# Filling a greasy groove with charged edges

The target is a DUF47 family protein from a Nitrososphaeria archaeon. The binder is a nanobody, numbered sequentially along its chain. Its site on the target is a helical surface with two characters: a hydrophobic groove lined by F23, L24, L31, L76, F78 and L100, and a charged fringe that includes E27, E79, E94 and K108. A good binder has to fill the first without leaving the second unsatisfied.

Every structure and every outcome here is computed: the verdicts reflect how a structure prediction model sees the interface, not a laboratory measurement.

Target sequence: MDRSPGDEGFVEAVIDFLVGVWFLLSEMANLLRRFSMSMEGDLRLHAALASNRLSLLAKNLEDGLSYLGADFLKILSFESLKKEYGTYMAEILEKMAEFLSAFSGRLKAPEAIDVGEEIREFEDAITIAINAFSRIREMVSEYRDDKRAALLTFLLNDLVSDLRLIGVRLQQAKYQLGIP

Starting nanobody: QVQLQESGGGLVQAGGSLTLSCAVSGLTFSDYAMGWFRQAPGKEREFVAAISSGDGSTYYTDSVKGRFTISRDNAKNTVFLQMNSLKPEDTAVYYCAATIFSRIVFGGFPKLIDYWGQGTQVTVSS

Structure prediction before any mutation:
Amino acid sequence: MDRSPGDEGFVEAVIDFLVGVWFLLSEMANLLRRFSMSMEGDLRLHAALASNRLSLLAKNLEDGLSYLGADFLKILSFESLKKEYGTYMAEILEKMAEFLSAFSGRLKAPEAIDVGEEIREFEDAITIAINAFSRIREMVSEYRDDKRAALLTFLLNDLVSDLRLIGVRLQQAKYQLGIP
Amino acid sequence: QVQLQESGGGLVQAGGSLTLSCAVSGLTFSDYAMGWFRQAPGKEREFVAAISSGDGSTYYTDSVKGRFTISRDNAKNTVFLQMNSLKPEDTAVYYCAATIFSRIVFGGFPKLIDYWGQGTQVTVSS
Repeated sequence: MDRSPGDEGFVEAVIDFLVGVWFLLSEMANLLRRFSMSMEGDLRLHAALASNRLSLLAKNLEDGLSYLGADFLKILSFESLKKEYGTYMAEILEKMAEFLSAFSGRLKAPEAIDVGEEIREFEDAITIAINAFSRIREMVSEYRDDKRAALLTFLLNDLVSDLRLIGVRLQQAKYQLGIP
Repeated sequence: QVQLQESGGGLVQAGGSLTLSCAVSGLTFSDYAMGWFRQAPGKEREFVAAISSGDGSTYYTDSVKGRFTISRDNAKNTVFLQMNSLKPEDTAVYYCAATIFSRIVFGGFPKLIDYWGQGTQVTVSS
């Protein structure tokens, strides 16, 4: 049961969901930075830039969540709390963690990495994330009686916009690296 | 090949103390956050304590705060769990775990844990 007019529980769940998103994006940026150090030339540059863009996105999200008074320590118990997010938000966090885990696993054998396929995996993940965050933005925008809902809508808009830009930069990297 | 080997488990009376150790090989230990989980019979594995790879920051589940202390010795590639004021409900198999990610994954996103130990039994009698 994940709806109710005026239910502050849903707005709180969106805030907590975004703390999870912030953490997973931060870990992705750190992992990508580590990966870039094992590379050279244009590929190293593009990987480092992608990491920096993810870091900036995560920092902007952190600043917005801090302004909203989010409890960042809740991520320490997310596994036990994920049923409180509602089924859809819990599924999105699960997919993000699975993507990160799979990417981390592939980086353990860097000599077998197919850069083109990795870029396509990121592009697909970005598309899924944009769609998910847009839907959550629409849902939270319906809570007009909660002042935090307007700020959350702006945060989700910024997140979607930043992810679109990262997607454009990945297309540019594919072109510059000669990847179809 | 990565190996995490727990030791130090056993039978102890309520109110007693026990120190668990986990020897780690096959990885650059100082790069990994380390943690402990436990699993009582018929229950899911639950987070107990974690310690970061960097500044040694720690985190504990509420039921063990003030009683358990996690620590690490990077020179010996070993993580420790000092368990004081033990209670019968602390009875479980205790597992060592390692992740390249933040210690926060131990409580938040355990799917991001890279390696698990075999477990060591701790039994607390009344």

The starting binder works mostly through its third loop, CDR3. F101, F109 and L112 enter the groove, while K111 and D114 pair with the target's E94 and K108. From CDR2, Y59 rests on L76. Each trial below modifies the incumbent, the best design so far.

## Trial 1: G to A at position 108

With G to A at position 108, predicted binding improves, and the variant becomes the incumbent. This CDR3 residue starts with only a backbone-to-backbone hydrogen bond to the target's E79. In the new model that bond is not seen, but A108 touches I75 and F78. The small methyl group probably suits this hydrophobic patch.

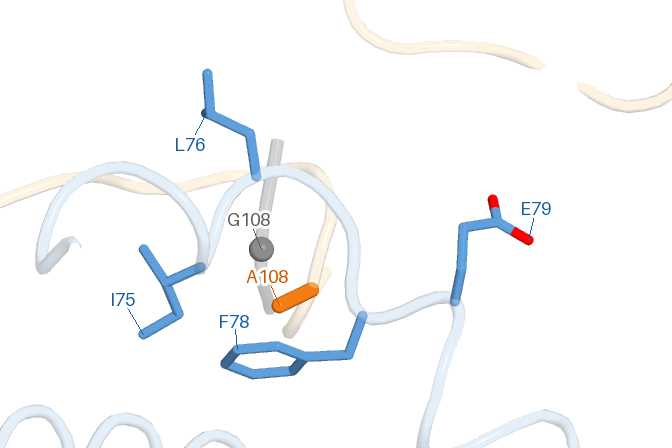
G to A at binder position 108, with the old side chain in gray, the new one in orange and the target's I75, L76, F78 and E79 in blue. In every panel, a dashed line is a polar contact in that particular model; the text follows the consensus of the predictions, so the two can differ.

## Trial 2: F to K at position 101

The interface with the target after F to K at position 101 is predicted to be far less stable, so the incumbent stays. F101 lies deep in the site, against the target's E27, L31, L100 and S104. With lysine, the model settles on no reliable binding pose. A likely reason is that a charged chain is costly to bury beside L31 and L100.

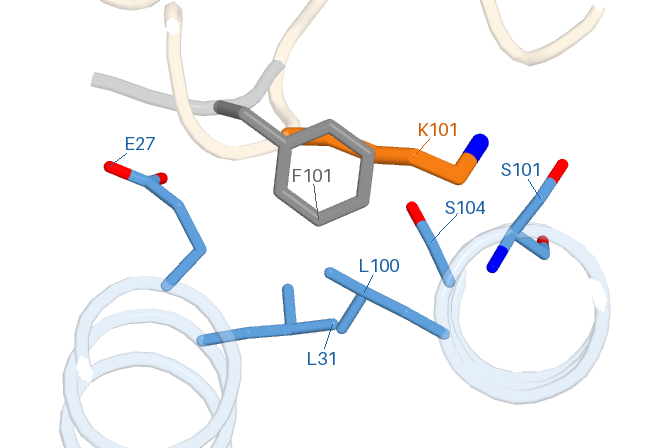
F to K at binder position 101, laid onto the earlier pose, near the target's E27, L31, L100, S101 and S104.

## Trial 3: R to G at position 103

Modeling suggests that, upon R to G at position 103, the binder gains affinity for the target; this is the new incumbent. R103, midway along CDR3, lies against the target's F23. Glycine makes no lasting contact of its own, but S102 now touches F23 and D114 touches K108. Losing a bulky charged chain may let the neighbors settle better.

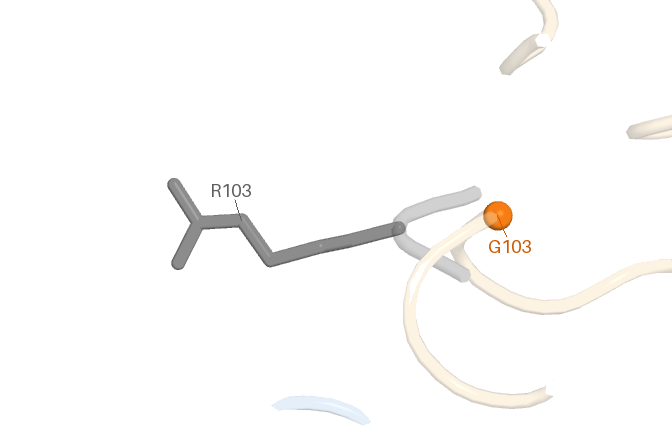
R to G at binder position 103, with the old binder laid onto the new pose and no target residue close enough to be drawn.

## Trial 4: K to F at position 111

With K to F at position 111, predicted binding weakens greatly, and the incumbent is kept. K111 forms salt bridges with the target's E94 and E98, and its backbone hydrogen-bonds to S101. F111 instead lies against A97, E98 and S101, and Y59 loses its contact with L76. Phenylalanine cannot answer the two acids' charge, which plausibly accounts for part of the loss.

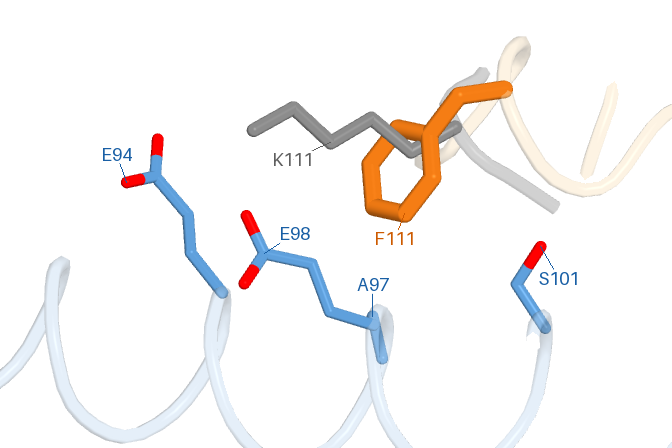
K to F at binder position 111, near the target's E94, A97, E98 and S101.

## Trial 5: S to I at position 102

The interface with the target after S to I at position 102 is predicted to be much less stable, and the incumbent remains. S102 touches the target's F23 while its backbone hydrogen-bonds to E27. With isoleucine, no dependable pose emerges. The larger, purely hydrophobic side chain is probably a poor neighbor for the acidic E27.

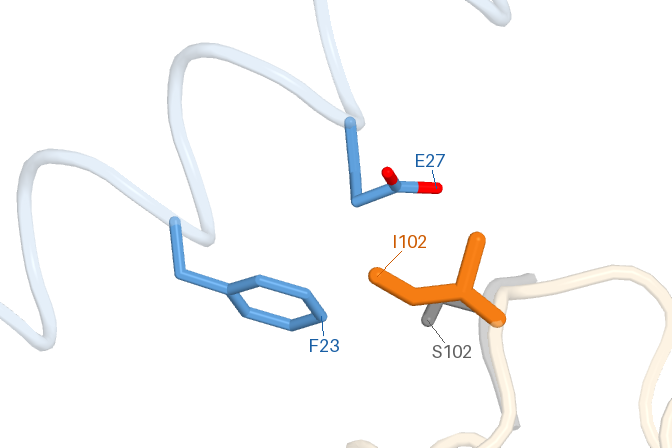
S to I at binder position 102, near the target's F23 and E27.

## Trial 6: A to R at position 108

Modeling suggests that, upon A to R at position 108, the binder loses much of its affinity for the target; the incumbent stands. A108 sits on the target's I75. Arginine reaches the backbone of D16 with a hydrogen bond and lies on L76, but the surroundings shift: Y59 loses L76, I104 loses I75, and D114 loses its packing on K108. Arginine's bulk is the likely culprit.

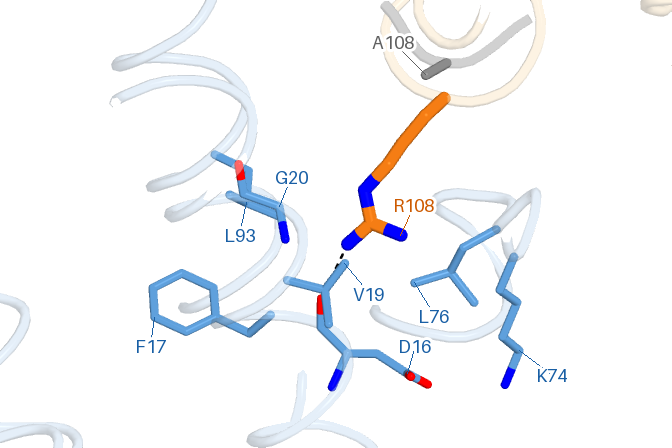
A to R at binder position 108, near the target's D16, F17, V19, G20, K74, L76 and L93.

## Trial 7: F to V at position 101 and F to A at position 109

With F to V at position 101 and F to A at position 109, predicted binding weakens severely, and the incumbent holds. F101 covers the target's E27, L31, L100 and S104; F109 fills the space between F23, L24 and F78. Neither replacement is placed reliably. Two aromatic rings have given way to smaller side chains, probably leaving the groove underfilled, though the pair cannot show which loss matters more.

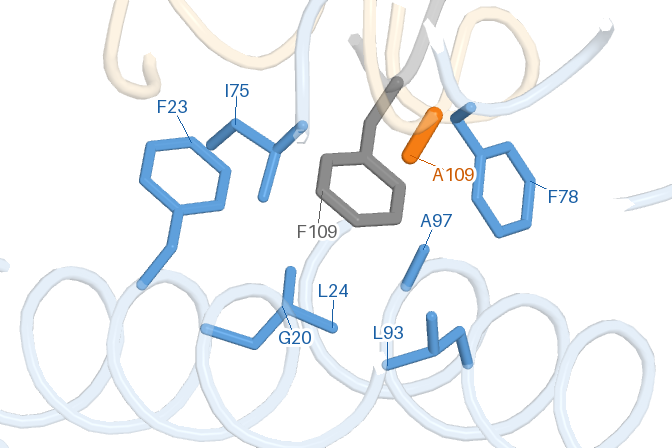
F to A at binder position 109, near the target's G20, F23, L24, I75, F78, L93 and A97.

## Trial 8: G to S at position 107 and Y to W at position 115

The interface with the target after G to S at position 107 and Y to W at position 115 is predicted to be more stable, and the double variant becomes the incumbent. G107 only grazes L76, F78 and E79, whereas the side chain of S107 hydrogen-bonds to L76's backbone. At the end of CDR3, W115 keeps Y115's packing on the target's K108 but loses its hydrogen bond. The serine's new bond may help, but the two changes were not separated.

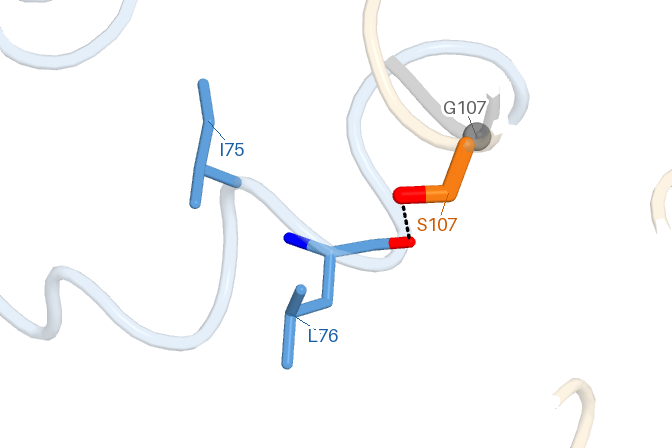
G to S at binder position 107, near the target's I75 and L76.

## Trial 9: I to V at position 104

Modeling suggests that, upon I to V at position 104, the binder retains its affinity for the target, about level with the incumbent, which is not replaced. Both side chains touch the target's F23, I75 and L76. Valine is slightly smaller but equally hydrophobic, so the near-tie is unsurprising.

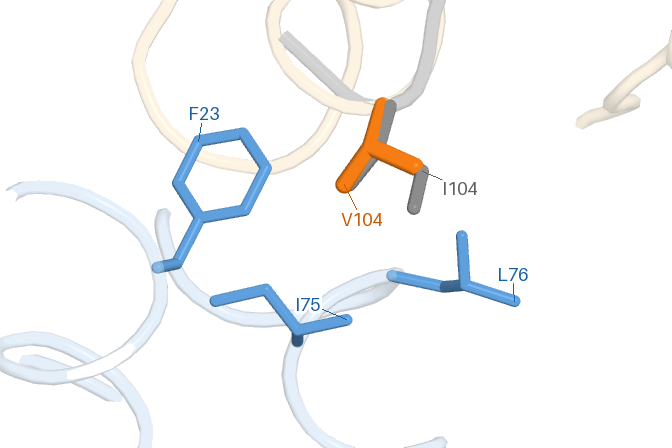
I to V at binder position 104, near the target's F23, I75 and L76.

## Trial 10: I to E at position 104 and K to S at position 111

With I to E at position 104 and K to S at position 111, predicted binding improves, and this pair is carried forward as the incumbent. E104 still touches the target's F23 and L76, though not I75. S111 gives up the salt bridges to E94 and E98 for faint contact with A97 and S101. Meanwhile S102 trades its packing on F23 for a hydrogen bond to E27. These contacts do not clearly explain the gain, and credit cannot be divided between the two substitutions.

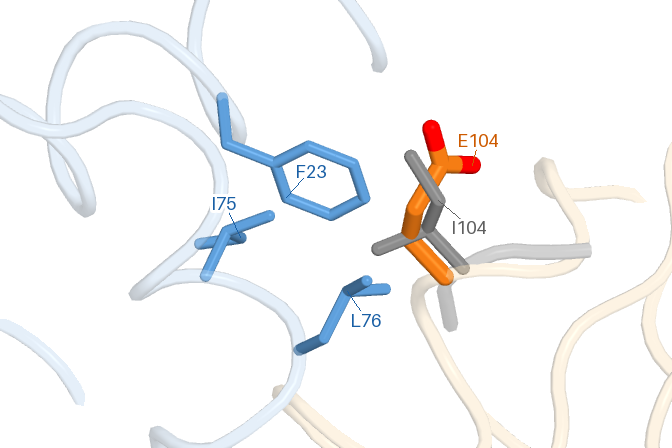
I to E at binder position 104, near the target's F23, I75 and L76.

## Trial 11: P to R at position 110

The interface with the target after P to R at position 110 is predicted to be less stable, so the incumbent stays. P110 lies against the target's E79. Arginine could in principle pair with that acid, yet it finds no lasting contact. S107 also loses its hydrogen bond and packing at L76, and E104 moves from L76 to I75. Swapping a compact residue for a long one may disturb this part of the loop.

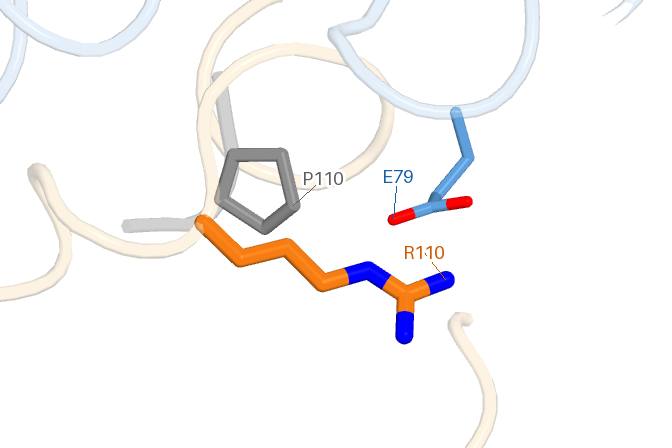
P to R at binder position 110, near the target's E79.

## Trial 12: L to V at position 112

Modeling suggests that, upon L to V at position 112, the binder loses affinity for the target, and the incumbent is retained. L112, late in CDR3, packs on the target's L100 and S101. Valine touches A97 and S101 but misses L100. Its shorter side chain probably covers less of the hydrophobic surface.

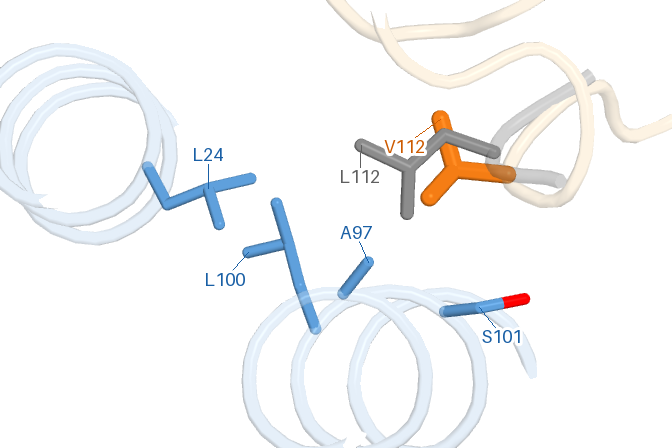
L to V at binder position 112, near the target's L24, A97, L100 and S101.

## Trial 13: F to W at position 109 and L to K at position 112

With F to W at position 109 and L to K at position 112, predicted binding weakens drastically, and the incumbent is unchanged. F109 starts among the target's F23, L24 and F78, and L112 on L100 and S101. Neither new side chain is modeled in a trustworthy position. Lysine's charge is a likely burden near L100, but tryptophan's share remains unknown.

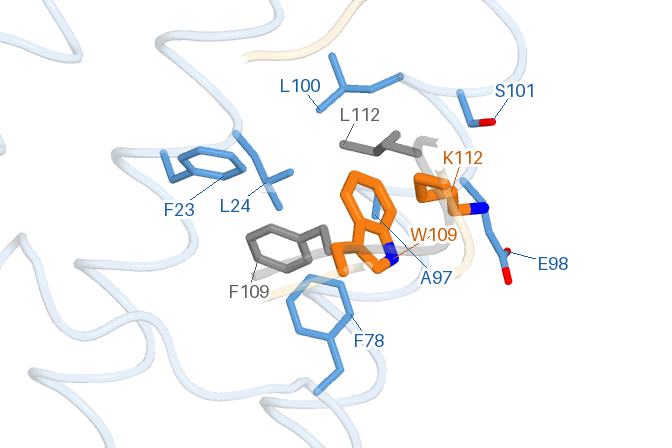
F to W at binder position 109 and L to K at position 112, near the target's F23, L24, F78, A97, E98, L100 and S101.

## Trial 14: F to I at position 101 and L to Y at position 112

The interface with the target after F to I at position 101 and L to Y at position 112 is predicted to be far less stable; the incumbent survives. F101's contacts with the target's E27, L31, L100 and S104, and L112's with L100 and S101, have no reliable replacement. Isoleucine is hydrophobic but lacks an aromatic ring, which may matter here. The pairing leaves each substitution's share open.

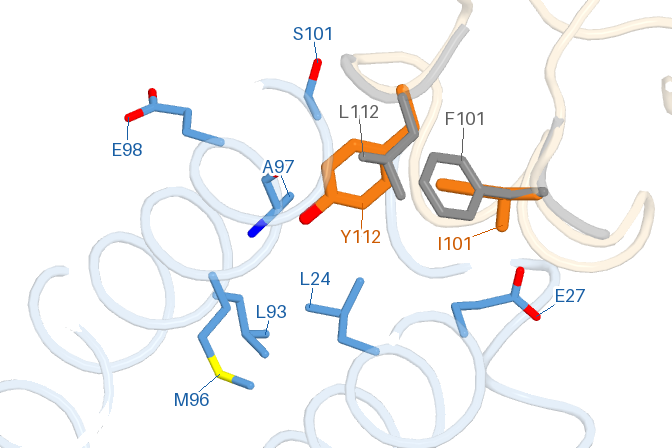
F to I at binder position 101 and L to Y at position 112, laid onto the earlier pose, near the target's L24, E27, L93, M96, A97, E98 and S101.

## Trial 15: F to I at position 109

Modeling suggests that, upon F to I at position 109, the binder loses a great deal of affinity for the target, leaving the incumbent in place. I109 still touches F23 and L24, but exchanges F78 for L76, and S107 loses its packing on L76. Hydrophobicity alone is evidently not enough in this model; the missing aromatic ring is the plausible difference.

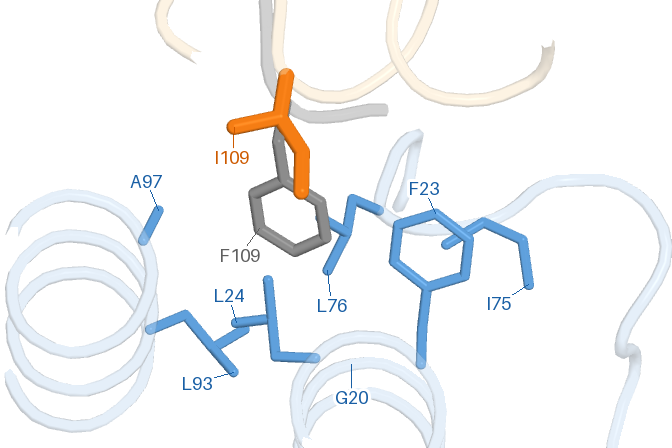
F to I at binder position 109, near the target's G20, F23, L24, I75, L76, L93 and A97.

## Trial 16: Y to W at position 59

With Y to W at position 59, predicted binding holds roughly steady, so the incumbent is not replaced. This CDR2 residue touches the target's L76 from outside the CDR3 cluster. Tryptophan keeps that contact, and another aromatic ring seems to serve about equally well.

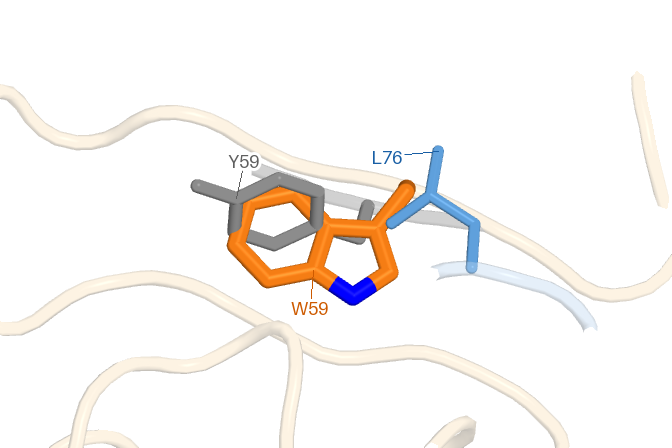
Y to W at binder position 59, near the target's L76.

## Trial 17: Y to H at position 59

The interface with the target after Y to H at position 59 is predicted to be more stable, and this variant becomes the incumbent. H59 packs on the target's L76, just as Y59 does. The listed contacts therefore do not explain the gain.

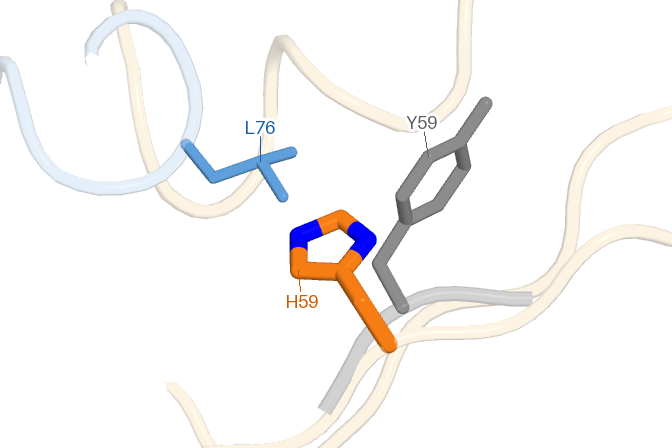
Y to H at binder position 59, near the target's L76.

## The final design

The last incumbent is the overall best, predicted to be far better than the starting nanobody. It carries H59, G103, E104, S107, A108, S111 and W115.

Final nanobody: QVQLQESGGGLVQAGGSLTLSCAVSGLTFSDYAMGWFRQAPGKEREFVAAISSGDGSTHYTDSVKGRFTISRDNAKNTVFLQMNSLKPEDTAVYYCAATIFSGEVFSAFPSLIDWWGQGTQVTVSS

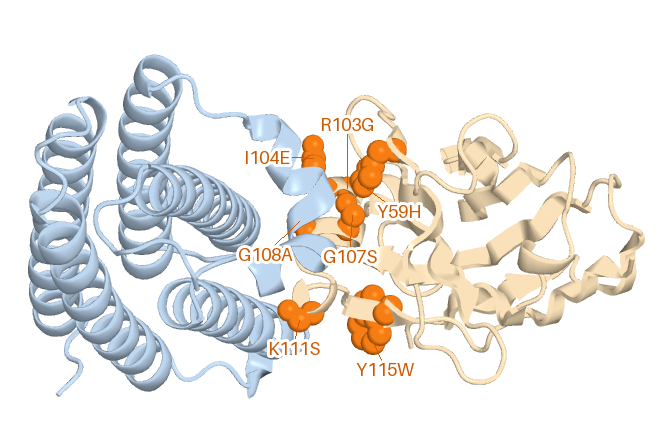
The whole final complex, with the target in pale blue, the binder in pale orange and the side chains that differ from the start as orange spheres.

## What this target wants from a binder

The predictions favor aromatic anchors in the groove. At position 109, phenylalanine outperforms isoleucine directly; alanine and tryptophan failed only in company. At 101, lysine fails alone, while valine and isoleucine failed in pairs, so phenylalanine is the safest choice. Leucine suits 112: valine is weaker, and lysine and tyrosine appeared only in losing pairs.

Around these anchors, small residues do well. Position 108 favors alanine over glycine or arginine, 103 favors glycine over arginine, and 110 favors proline over arginine. Serine at 102 suits E27, where isoleucine does not. Serine at 107 is promising, but arrived together with W115.

The rim is subtler. Phenylalanine at 111 is predicted to be harmful, yet serine is acceptable alongside E104, so the lysine salt bridges are not indispensable in that setting. Position 104 tolerates valine, and glutamate in that same pair. D114 keeps its salt bridge with K108 in the final model, though no trial tests it. At 59, histidine is favored, with tyrosine and tryptophan about level.

Above all, avoid burying charge in the groove, trimming its aromatic anchors, or crowding the small positions beside them.